Mutations in an antibody Fv against the Leptospira interrogans ATP synthase epsilon chain

Target, ATP synthase epsilon chain (serogroup Icterohaemorrhagiae, serovar copenhageni): MSANKLKVSVISPEKILYKGEVDSLIVPGSEGFFGILPNHAPLVATLGIGILEIRKGEKLKVLSVEGGFVEIKDNSISILTDHGALKEDIDLEVEKKNLAEAEKLPPSDSKNLFLQKTKTRILVASR

Starting Fv: VH: EVQLVQSGAEVKKPGSSVKVSCKASGGTFSSLVISWVRQAPGQGLEWMGVINPLSDATNYAQKFQGRVTITADESTSTAYMELSSLRSEDTAVYYCARVNIGNFSLDSWGQGTLVTVSS VL: NFMLTQPHSVSESPGKTVTISCTRSSGSIGNSYVQWYQQRPGSAPTTVIYENKKRPSGVPDRFSGSIDSSSNSASLTISGLKTEDEADYYCQSHEGIRFIFVFGGGTKLTVL

Modelled complex:
């Protein structure tokens, strides 16, 4: 018997960030992080800001996502993100500089959102 | 084999905070999803929250939202649970446990930390 | 936001069989995994059943788990009861795909 796999596509407006068969995902949902395993009932969920973790065997791939949604149907997972980045897409030193400059700004919701996005990109790039 | 070792028992006054530590060994810490569960004397298990140290993402039980903060420090392989505004009913044994991401089970538990809140 | 309801206590004689129920209040129990933990006084819980019916290494095959979709419940069955099985038993599940966990209230098993 073959093991069930997830068929995953992770897409941003700019490019396909990931496509392949995988064992599981950990996804940054807008209402908390969640895990996708094979044979889940159909679901649509909103993405928050965070790290998408993709597991295939012992391999772990991470990328940043910043909003969007996830659709689960028949072990097919479509992740449509407003913005996403692979480690290779991120200039760690630029992100650190942006973080340091943004931390000087007065408190606001837009500052908090920017810090969350920038910290997420730094985490991805540091892996 | 993952092992979780928690900090020692604490006695606290109402209104204060407590921070319990959970040090992991026998695995890669950033790959360990860590849950916190408490048990008041003579009572059942009560889930409090969970952290993914790789991403620092957390989920909290609604009951504890606003009073609990779960954090992780990769450099020391340690997760922390801080509970604020303590009351006598917060007297409990606090456990950390590893979450098996493949099935959502808690498959390795710390030894527990007794926190006593007394006036 | 769901609850898992277990009987407060069950008892049975050595050699006999006991079944502990775990009923989910909302959402289908079949859309998530149910785990069962054994806890002896003064000790942390240990897993006796995971993924509805799987046994960890070292757990005897007289422990079994099952799901009944029609009653929206899970069951832990212990056959050939031994005095060492006397413990508290908790079911646990999760909210769909979210890392949000719920324990049943626990069942005290007495072996007379």
């Amino acid at each position: 018997m073959s093991a069930n796999k997830l068929k995953v596509s992770v897409i941003s407006p700019e490019k396909i960030l990931y496509k392949g068969e995988v064992d599981s995902l950990i996804v940054p949902g807008s209402e908390g992080f969640f895990g996708i395993l094979p044979n889940h009932a159909p679901l649509v969920a909103t993405l928050g800001i965070g790290i998408l973790e993709i597991r295939k065997g012992e391999k772990l791939k991470v990328l940043s996502v910043e909003g969007g949604f996830v659709e689960i149907k028949d072990n097919s997972i479509s992740i449509l993100t407003d913005h996403g980045a692979l480690k290779e897409d991120i200039d760690l030193e630029v992100e650190k500089k942006n973080l340091a400059e943004a931390e000087k700004l007065p408190p606001s919701d837009s500052k908090n959102l920017f810090l969350q996005k920038t910290k997420t990109r730094i985490l991805v790039a540091s892996r | 084999e993952v092992q979780l070792v928690q900090s020692g028992a604490e006695v606290k006054k109402p209104g204060s905070s407590v921070k319990v530590s959970c040090k992991a060994s026998g695995g890669t810490f950033s790959s360990l999803v860590i849950s916190w569960v408490r048990q008041a004397p003579g009572q059942g298990l009560e889930w409090m929250g969970v952290i993914n140290p790789l991403s620092d993402a957390t989920n909290y039980a609604q009951k504890f939202q606003g009073r609990v903060t779960i954090t992780a420090d990769e450099s020391t392989s340690t997760a922390y649970m801080e509970l604020s505004s303590l009351r006598s009913e917060d007297t409990a044994v606090y456990y950390c446990a590893r979450v098996n991401i493949g099935n959502f089970s808690l498959d390795s538990w710390g030894q527990g930390t007794l926190v006593t809140v007394s006036s | 936001n769901f609850m898992l309801t277990q009987p407060h206590s069950v008892s049975e004689s050595p050699g006999k069989t006991v079944t502990i129920s775990c009923t989910r209040s909302s959402g289908s129990i079949g859309n998530s995994y149910v785990q069962w933990y054994q806890q002896r006084p003064g000790s942390a819980p240990t897993t006796v059943i995971y993924e509805n019916k799987k046994r960890p290494s070292g757990v005897p095959d007289r422990f079994s788990g099952s799901i009944d979709s029609s009653s929206n419940s899970a069951s832990l069955t212990i056959s050939g009861l031994k005095t060492e099985d006397e413990a508290d038993y908790y079911c646990q599940s999760h909210e769909g795909i979210r890392f949000i966990f719920v324990f049943g209230g626990g069942t005290k098993l007495t072996v007379l």

Binder residues carry the prefix H: (heavy) or L: (light), target residues carry none, and numbering is sequential along each chain. Nothing was measured: all structures were predicted, and the effect of each sequence change was inferred from the score the model gave the interface.

The site combined hydrophobic strand residues (I26, F33, F34, L43, I51, V62) with polar and charged neighbours (E31, H40, E53, R55, R127). In the starting model, H:V33, H:V50, H:N52, H:A57, H:N59 and L:F99 surrounded F33. H:L54 lay against I51, E53 and V62, while CDR-L3 covered F34 and G35. Each mutant was made from, and compared with, the best design so far, called the parent sequence.

Mutant 1. L:Y33V and L:R98Y replaced a CDR-L1 tyrosine with no steady target contact and a CDR-L3 arginine salt-bridged to E31. Predicted binding was about the same, and the parent sequence was kept. L:Y98 rested against E31, G32 and F34, while L:I97 lost its backbone hydrogen bond with G35. The new packing may have offset the lost polar contacts.

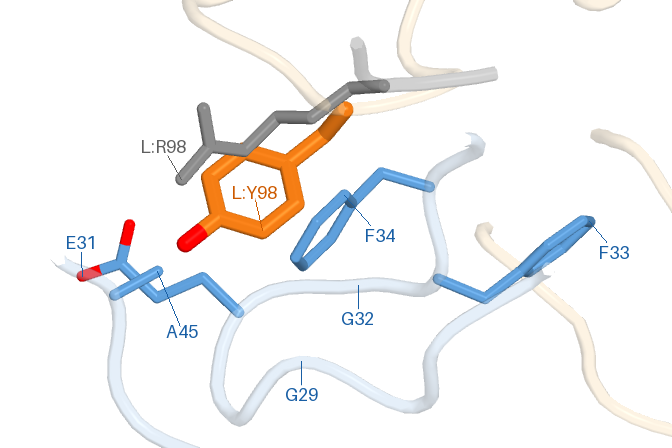
L:R98Y beside E31, G32 and F34, with the old side chain in gray, the new one in orange and target residues in blue. The close-ups each come from a single predicted structure, whose polar contacts are dashed; the discussion ignores those that don't recur across predictions.

Mutant 2. H:A57F and H:T58W in CDR-H2 were combined with L:Y33M. H:A57 had sat against F33, H:T58 had only grazed it, and L:Y33 had made no lasting contact. The mutant was predicted to bind far worse. The model could not place it reliably, so crowding of F33 by the larger rings was only a possible explanation.

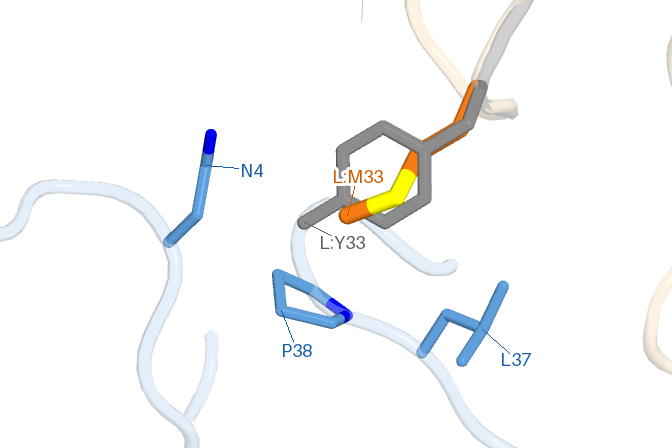
L:Y33M with L37 and P38, the old binder overlaid on the new pose.

Mutant 3. The mutations were H:S30Q, H:A57V and L:I97Y. H:S30 in CDR-H1 had brushed R127, and H:A57 had touched F33. L:I97 in CDR-L3 had contacted F34, H40 and L43, with a backbone hydrogen bond to G35. Predicted binding was much weaker, and no dependable pose emerged. Enlargement of H:A57 was shared with mutant 2, suggesting limited room beside F33, although neither mutant isolated it.

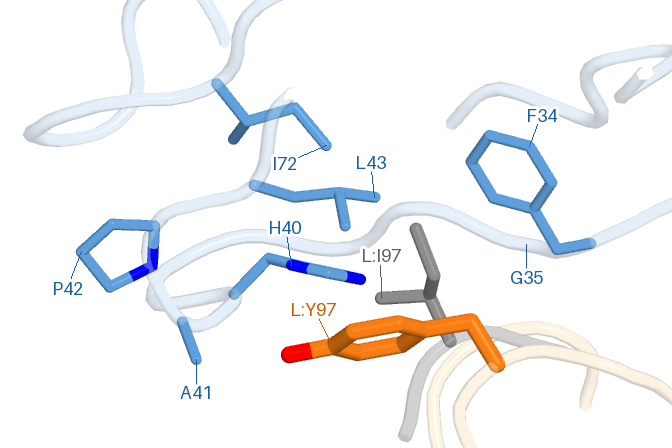
L:I97Y with F34, G35, H40 and L43.

Mutant 4. H:V33L in CDR-H1 and H:N52D in CDR-H2 altered residues that both touched F33; H:N52 had also hydrogen-bonded to E53. This mutant was superior by the score and became the parent sequence. H:L33 kept F33 and reached I26, while H:D52 stayed on F33 but brought its negative charge close to E53. The longer hydrophobic side chain may have outweighed that repulsion, but the mutations were not tested separately.

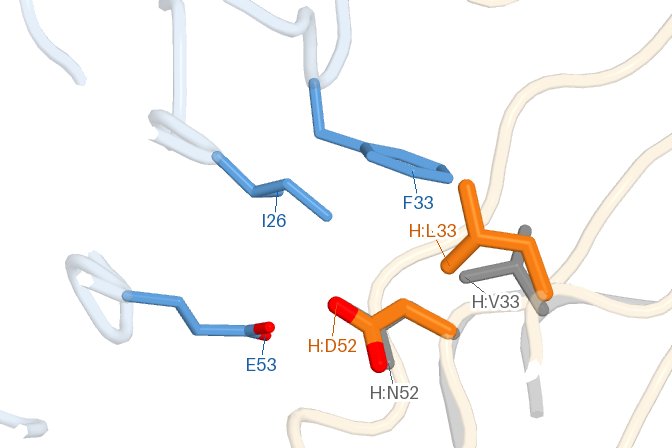
H:N52D and H:V33L with I26, F33 and E53.

Mutant 5. L:I97Y and L:R98H changed the isoleucine on F34, H40 and L43 and the arginine that now lay against F34. The score hardly moved, and neither was adopted. L:Y97 preserved the isoleucine's contacts and added hydrogen bonds to the backbone of H40 and A41, while L:H98 touched G32 and F34. Tyrosine was thus tolerated here, making it a less likely cause of the result in mutant 3.

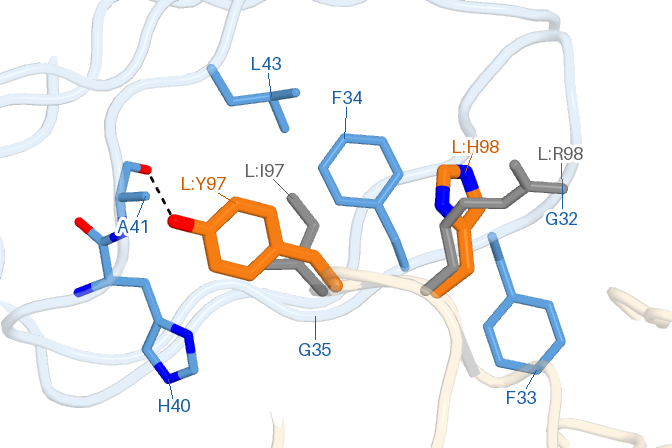
L:I97Y and L:R98H with G32, F34, H40, A41 and L43.

Mutant 6. H:N59F, H:I101M and L:I97W were introduced together. H:N59 in CDR-H2 had contacted G32 and F33 and hydrogen-bonded to the F33 backbone. H:I101 in CDR-H3 had touched I26, and L:I97 had covered F34, H40 and L43. The result was far inferior by the score. H:M101 retained I26, but H:F59 touched only G32, and L:W97 kept G35 and H40 while leaving F34 and L43. Poorer contact with both target phenylalanines probably contributed.

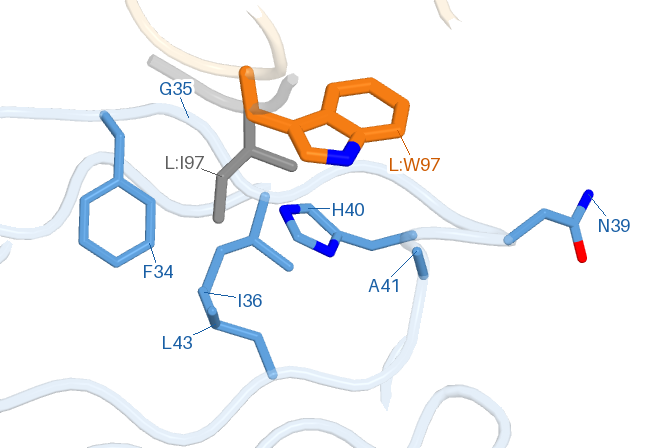
L:I97W with F34, G35, H40 and L43.

Mutant 7. H:L33Y, H:D52N and L:I97L replaced the leucine on I26 and F33, the aspartate beside F33 and E53, and the isoleucine on F34, H40 and L43. Predicted binding weakened. H:Y33 and H:N52 both hydrogen-bonded to E53, and L:L97 kept the isoleucine's contacts. However, H:Y33 did not pack against I26, and the salt bridge from framework residue H:E74 to R127 disappeared. Bonds to E53 apparently did not make up for these losses.

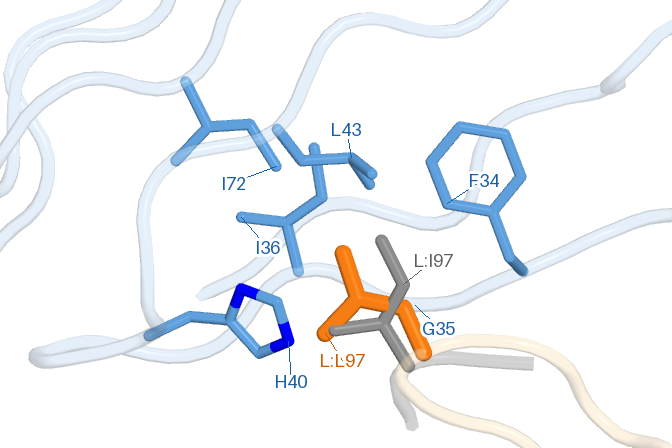
L:I97L with F34, G35, H40 and L43.

Mutant 8. H:D52Y, H:T58W and H:N59L all fell in CDR-H2, where the old residues had respectively packed against, grazed and hydrogen-bonded to F33. The mutant was predicted to bind much worse. H:Y52 contacted I26 and F33 and bonded to E53, while H:W58 remained peripheral. H:L59 lacked the bond to the F33 backbone, and H:L54 came away from I51 and V62. The added bulk may have shifted the loop off that hydrophobic patch.

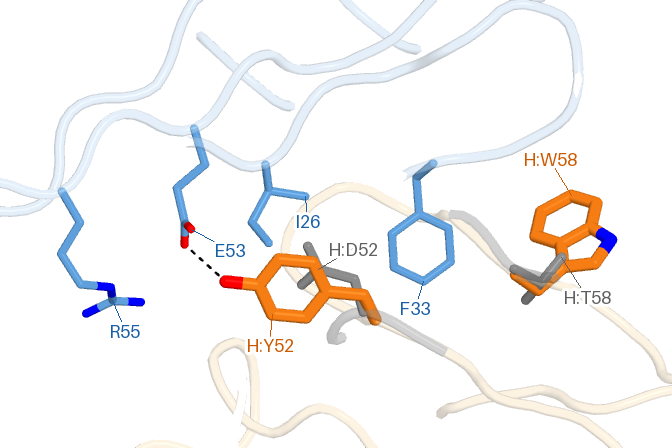
H:D52Y and H:T58W with I26, F33, E53 and R55.

Mutant 9. H:D52K reversed the charge beside F33 and E53, and L:K54M changed a CDR-L2 residue with no steady contact. Predicted binding was far weaker. H:K52 formed a salt bridge with E53 and reached I26, but H:L33 lost I26, H:L54 lost I51, and L:I97 lost its bond with G35. L:M54 made no steady contact either. With mutant 8, this suggested that a compact side chain at H:52 mattered more than complementing E53.

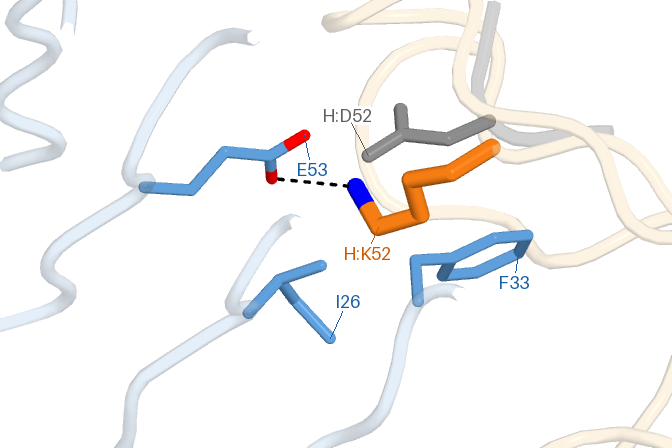
H:D52K with I26, F33 and E53.

Mutant 10. The mutations were H:S31D in CDR-H1, H:G102N in CDR-H3 and L:R98K. The serine had lightly touched R55, the glycine had brushed L37, and the arginine had lain against F34. Predicted binding was stronger, and all three entered the parent sequence. H:D31 formed a salt bridge with R55, whereas H:N102 and L:K98 made only glancing contacts. The new charge pair was the most plausible contributor, though it was not isolated.

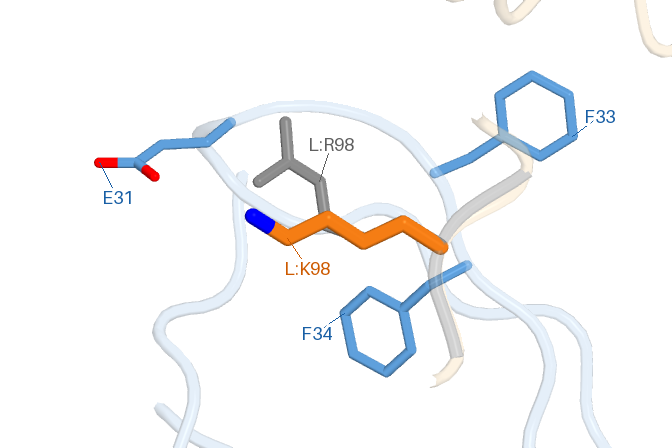
L:R98K with E31, F33 and F34.

Mutant 11. H:L54E and L:I97Q put polar side chains in place of the CDR-H2 leucine on I51, E53, V62 and R127 and the isoleucine on F34, H40 and L43. The pair was inferior by the score. H:E54 gained a salt bridge with R127 but left I51, and L:Q97 kept G35 and H40 but left F34 and L43. The charge pair seemingly could not replace the hydrophobic packing.

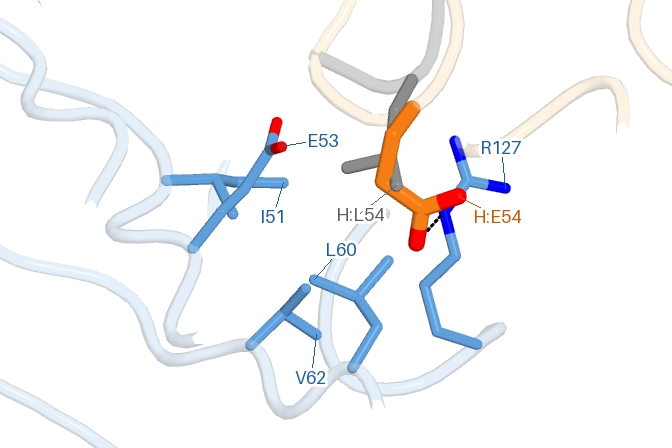
H:L54E with I51, E53, L60, V62 and R127.

Mutant 12. H:I51F, H:N59W and L:I97Q replaced a CDR-H2 isoleucine that skimmed F33, the asparagine bonded to the F33 backbone, and the isoleucine over F34 and L43. This mutant was predicted to bind far worse. Its pose was too uncertain for contacts to explain the result, though it resembled those of earlier mutants lacking H:N59.

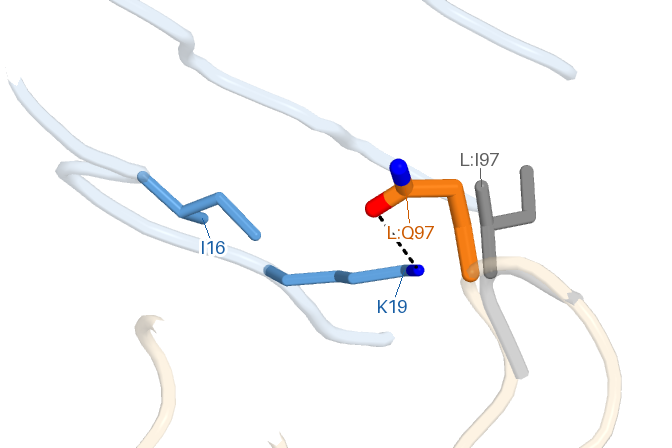
L:I97Q with I16 and K19, the old binder overlaid on the new pose.

Mutant 13. H:S55R in CDR-H2 was combined with H:N59F and L:I97Y. The serine had touched I51, the asparagine G32 and F33, and the isoleucine F34, H40 and L43. By the score, the combination was greatly inferior. H:R55 salt-bridged to E53, and L:Y97 preserved the isoleucine's contacts. H:F59 lacked the backbone hydrogen bond, however, and H:L33 and H:V50 both lost F33. Disruption of the pocket around F33 was the likely cause.

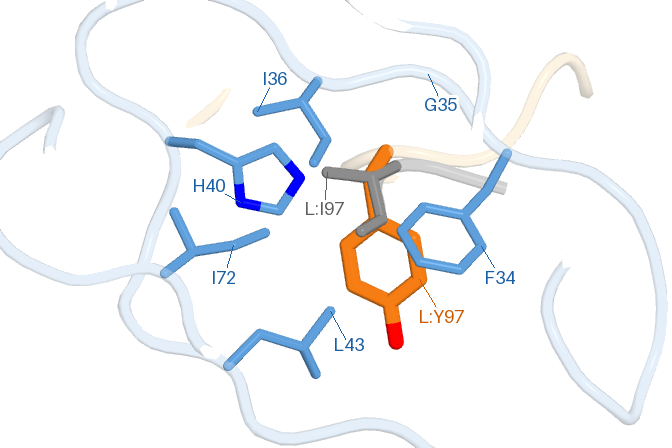
L:I97Y with F34, G35, H40 and L43.

Mutant 14. H:L54Q, L:I97V and L:F99L changed the leucine over I51 and V62, the isoleucine over F34 and L43, and a CDR-L3 phenylalanine spanning I26, F33, F34 and G35. Predicted binding was probably weaker, so the parent sequence stayed. H:Q54 hydrogen-bonded to R127 but lost I51 and V62. L:V97 kept its packing, while L:L99 no longer reached I26 or G35. Reduced hydrophobic coverage could account for a decline.

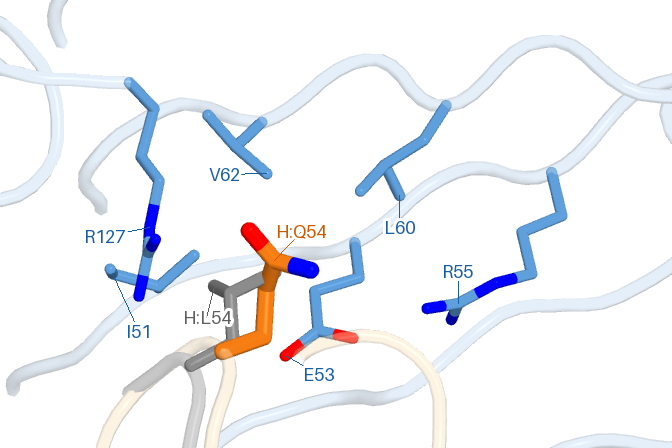
H:L54Q with I51, E53, L60, V62 and R127.

Mutant 15. H:L32Y in CDR-H1 was joined by L:E95Q and L:G96D in CDR-L3. None of the old residues had contacted the target consistently. The mutant was predicted to bind slightly better and became the parent sequence. L:D96 hydrogen-bonded to H40, and H:I101 regained I26, while H:Y32 and L:Q95 made no steady contact. The bond to H40 may have helped, though indirect effects of the other mutations could not be excluded.

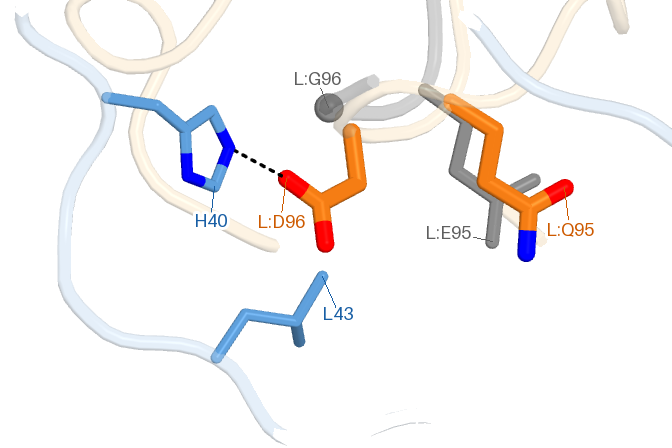
L:G96D and L:E95Q with H40 and L43.

Mutant 16. H:S55L, L:Y33F and L:I97R replaced the serine on I51, a tyrosine that now grazed L37, and the isoleucine on F34, H40 and L43. Much weaker binding was predicted. H:L55 contacted I26, I51 and E53, but its neighbour H:L54 lost I51, E53 and V62. L:R97 bonded to the N39 backbone and left F34 and L43, and L:F33 made no steady contact. Displacement of H:L54 and a charge at the hydrophobic L:97 position may both have contributed.

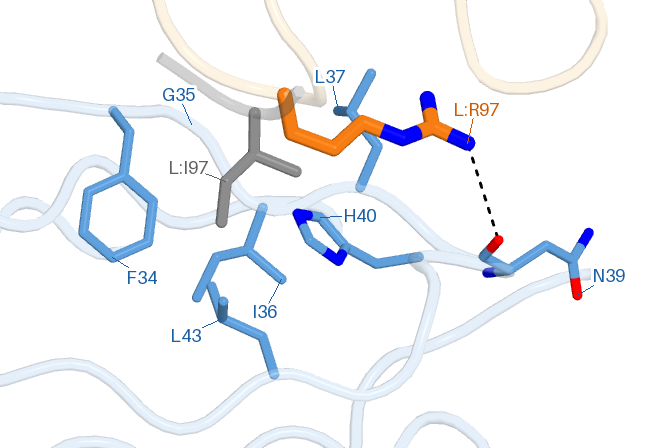
L:I97R with F34, N39, H40 and L43.

The best design was mutant 15, which was predicted to bind far better than the starting Fv. It carried H:S31D, H:L32Y, H:V33L, H:N52D, H:G102N, L:E95Q, L:G96D and L:R98K.

Final Fv: VH: EVQLVQSGAEVKKPGSSVKVSCKASGGTFSDYLISWVRQAPGQGLEWMGVIDPLSDATNYAQKFQGRVTITADESTSTAYMELSSLRSEDTAVYYCARVNINNFSLDSWGQGTLVTVSS VL: NFMLTQPHSVSESPGKTVTISCTRSSGSIGNSYVQWYQQRPGSAPTTVIYENKKRPSGVPDRFSGSIDSSSNSASLTISGLKTEDEADYYCQSHQDIKFIFVFGGGTKLTVL

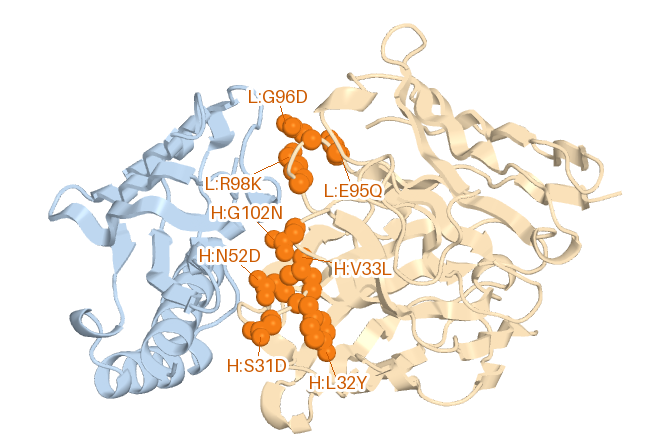
The final complex, with the target in pale blue, the binder in pale orange and side chains that differ from the start as orange spheres.

The final interface was modelled with confidence. H:L33, H:V50, H:D52, H:A57, H:N59 and L:F99 enclosed F33, while H:I101 touched I26 and R55, and H:F104 touched L37. The contacts of H:L33 with I26 and H:D31 with R55 were no longer steady, which left their earlier roles uncertain.

Around F33, the predictions favored a close fit: leucine at H:33, compact residues at H:52 and H:57, and an asparagine at H:59 to bond with the target backbone. On either side they favored hydrophobic coverage, with H:L54 on I51 and V62, a small H:S55 beside it, and L:F99 across I26, F33 and F34. At L:97 they favored a side chain that covered F34 and L43, such as isoleucine or tyrosine, with the backbone bonded to G35. Charged residues suited the rim, where H:E74 met R127, L:K98 met E31 and L:D96 met H40.

Because every mutant carried several mutations, these preferences were inferences. The predictions argued against bulk at H:52, H:55 or H:57, against replacing H:N59, and against trading hydrophobic packing at H:54 or L:97 for a hydrogen bond or salt bridge.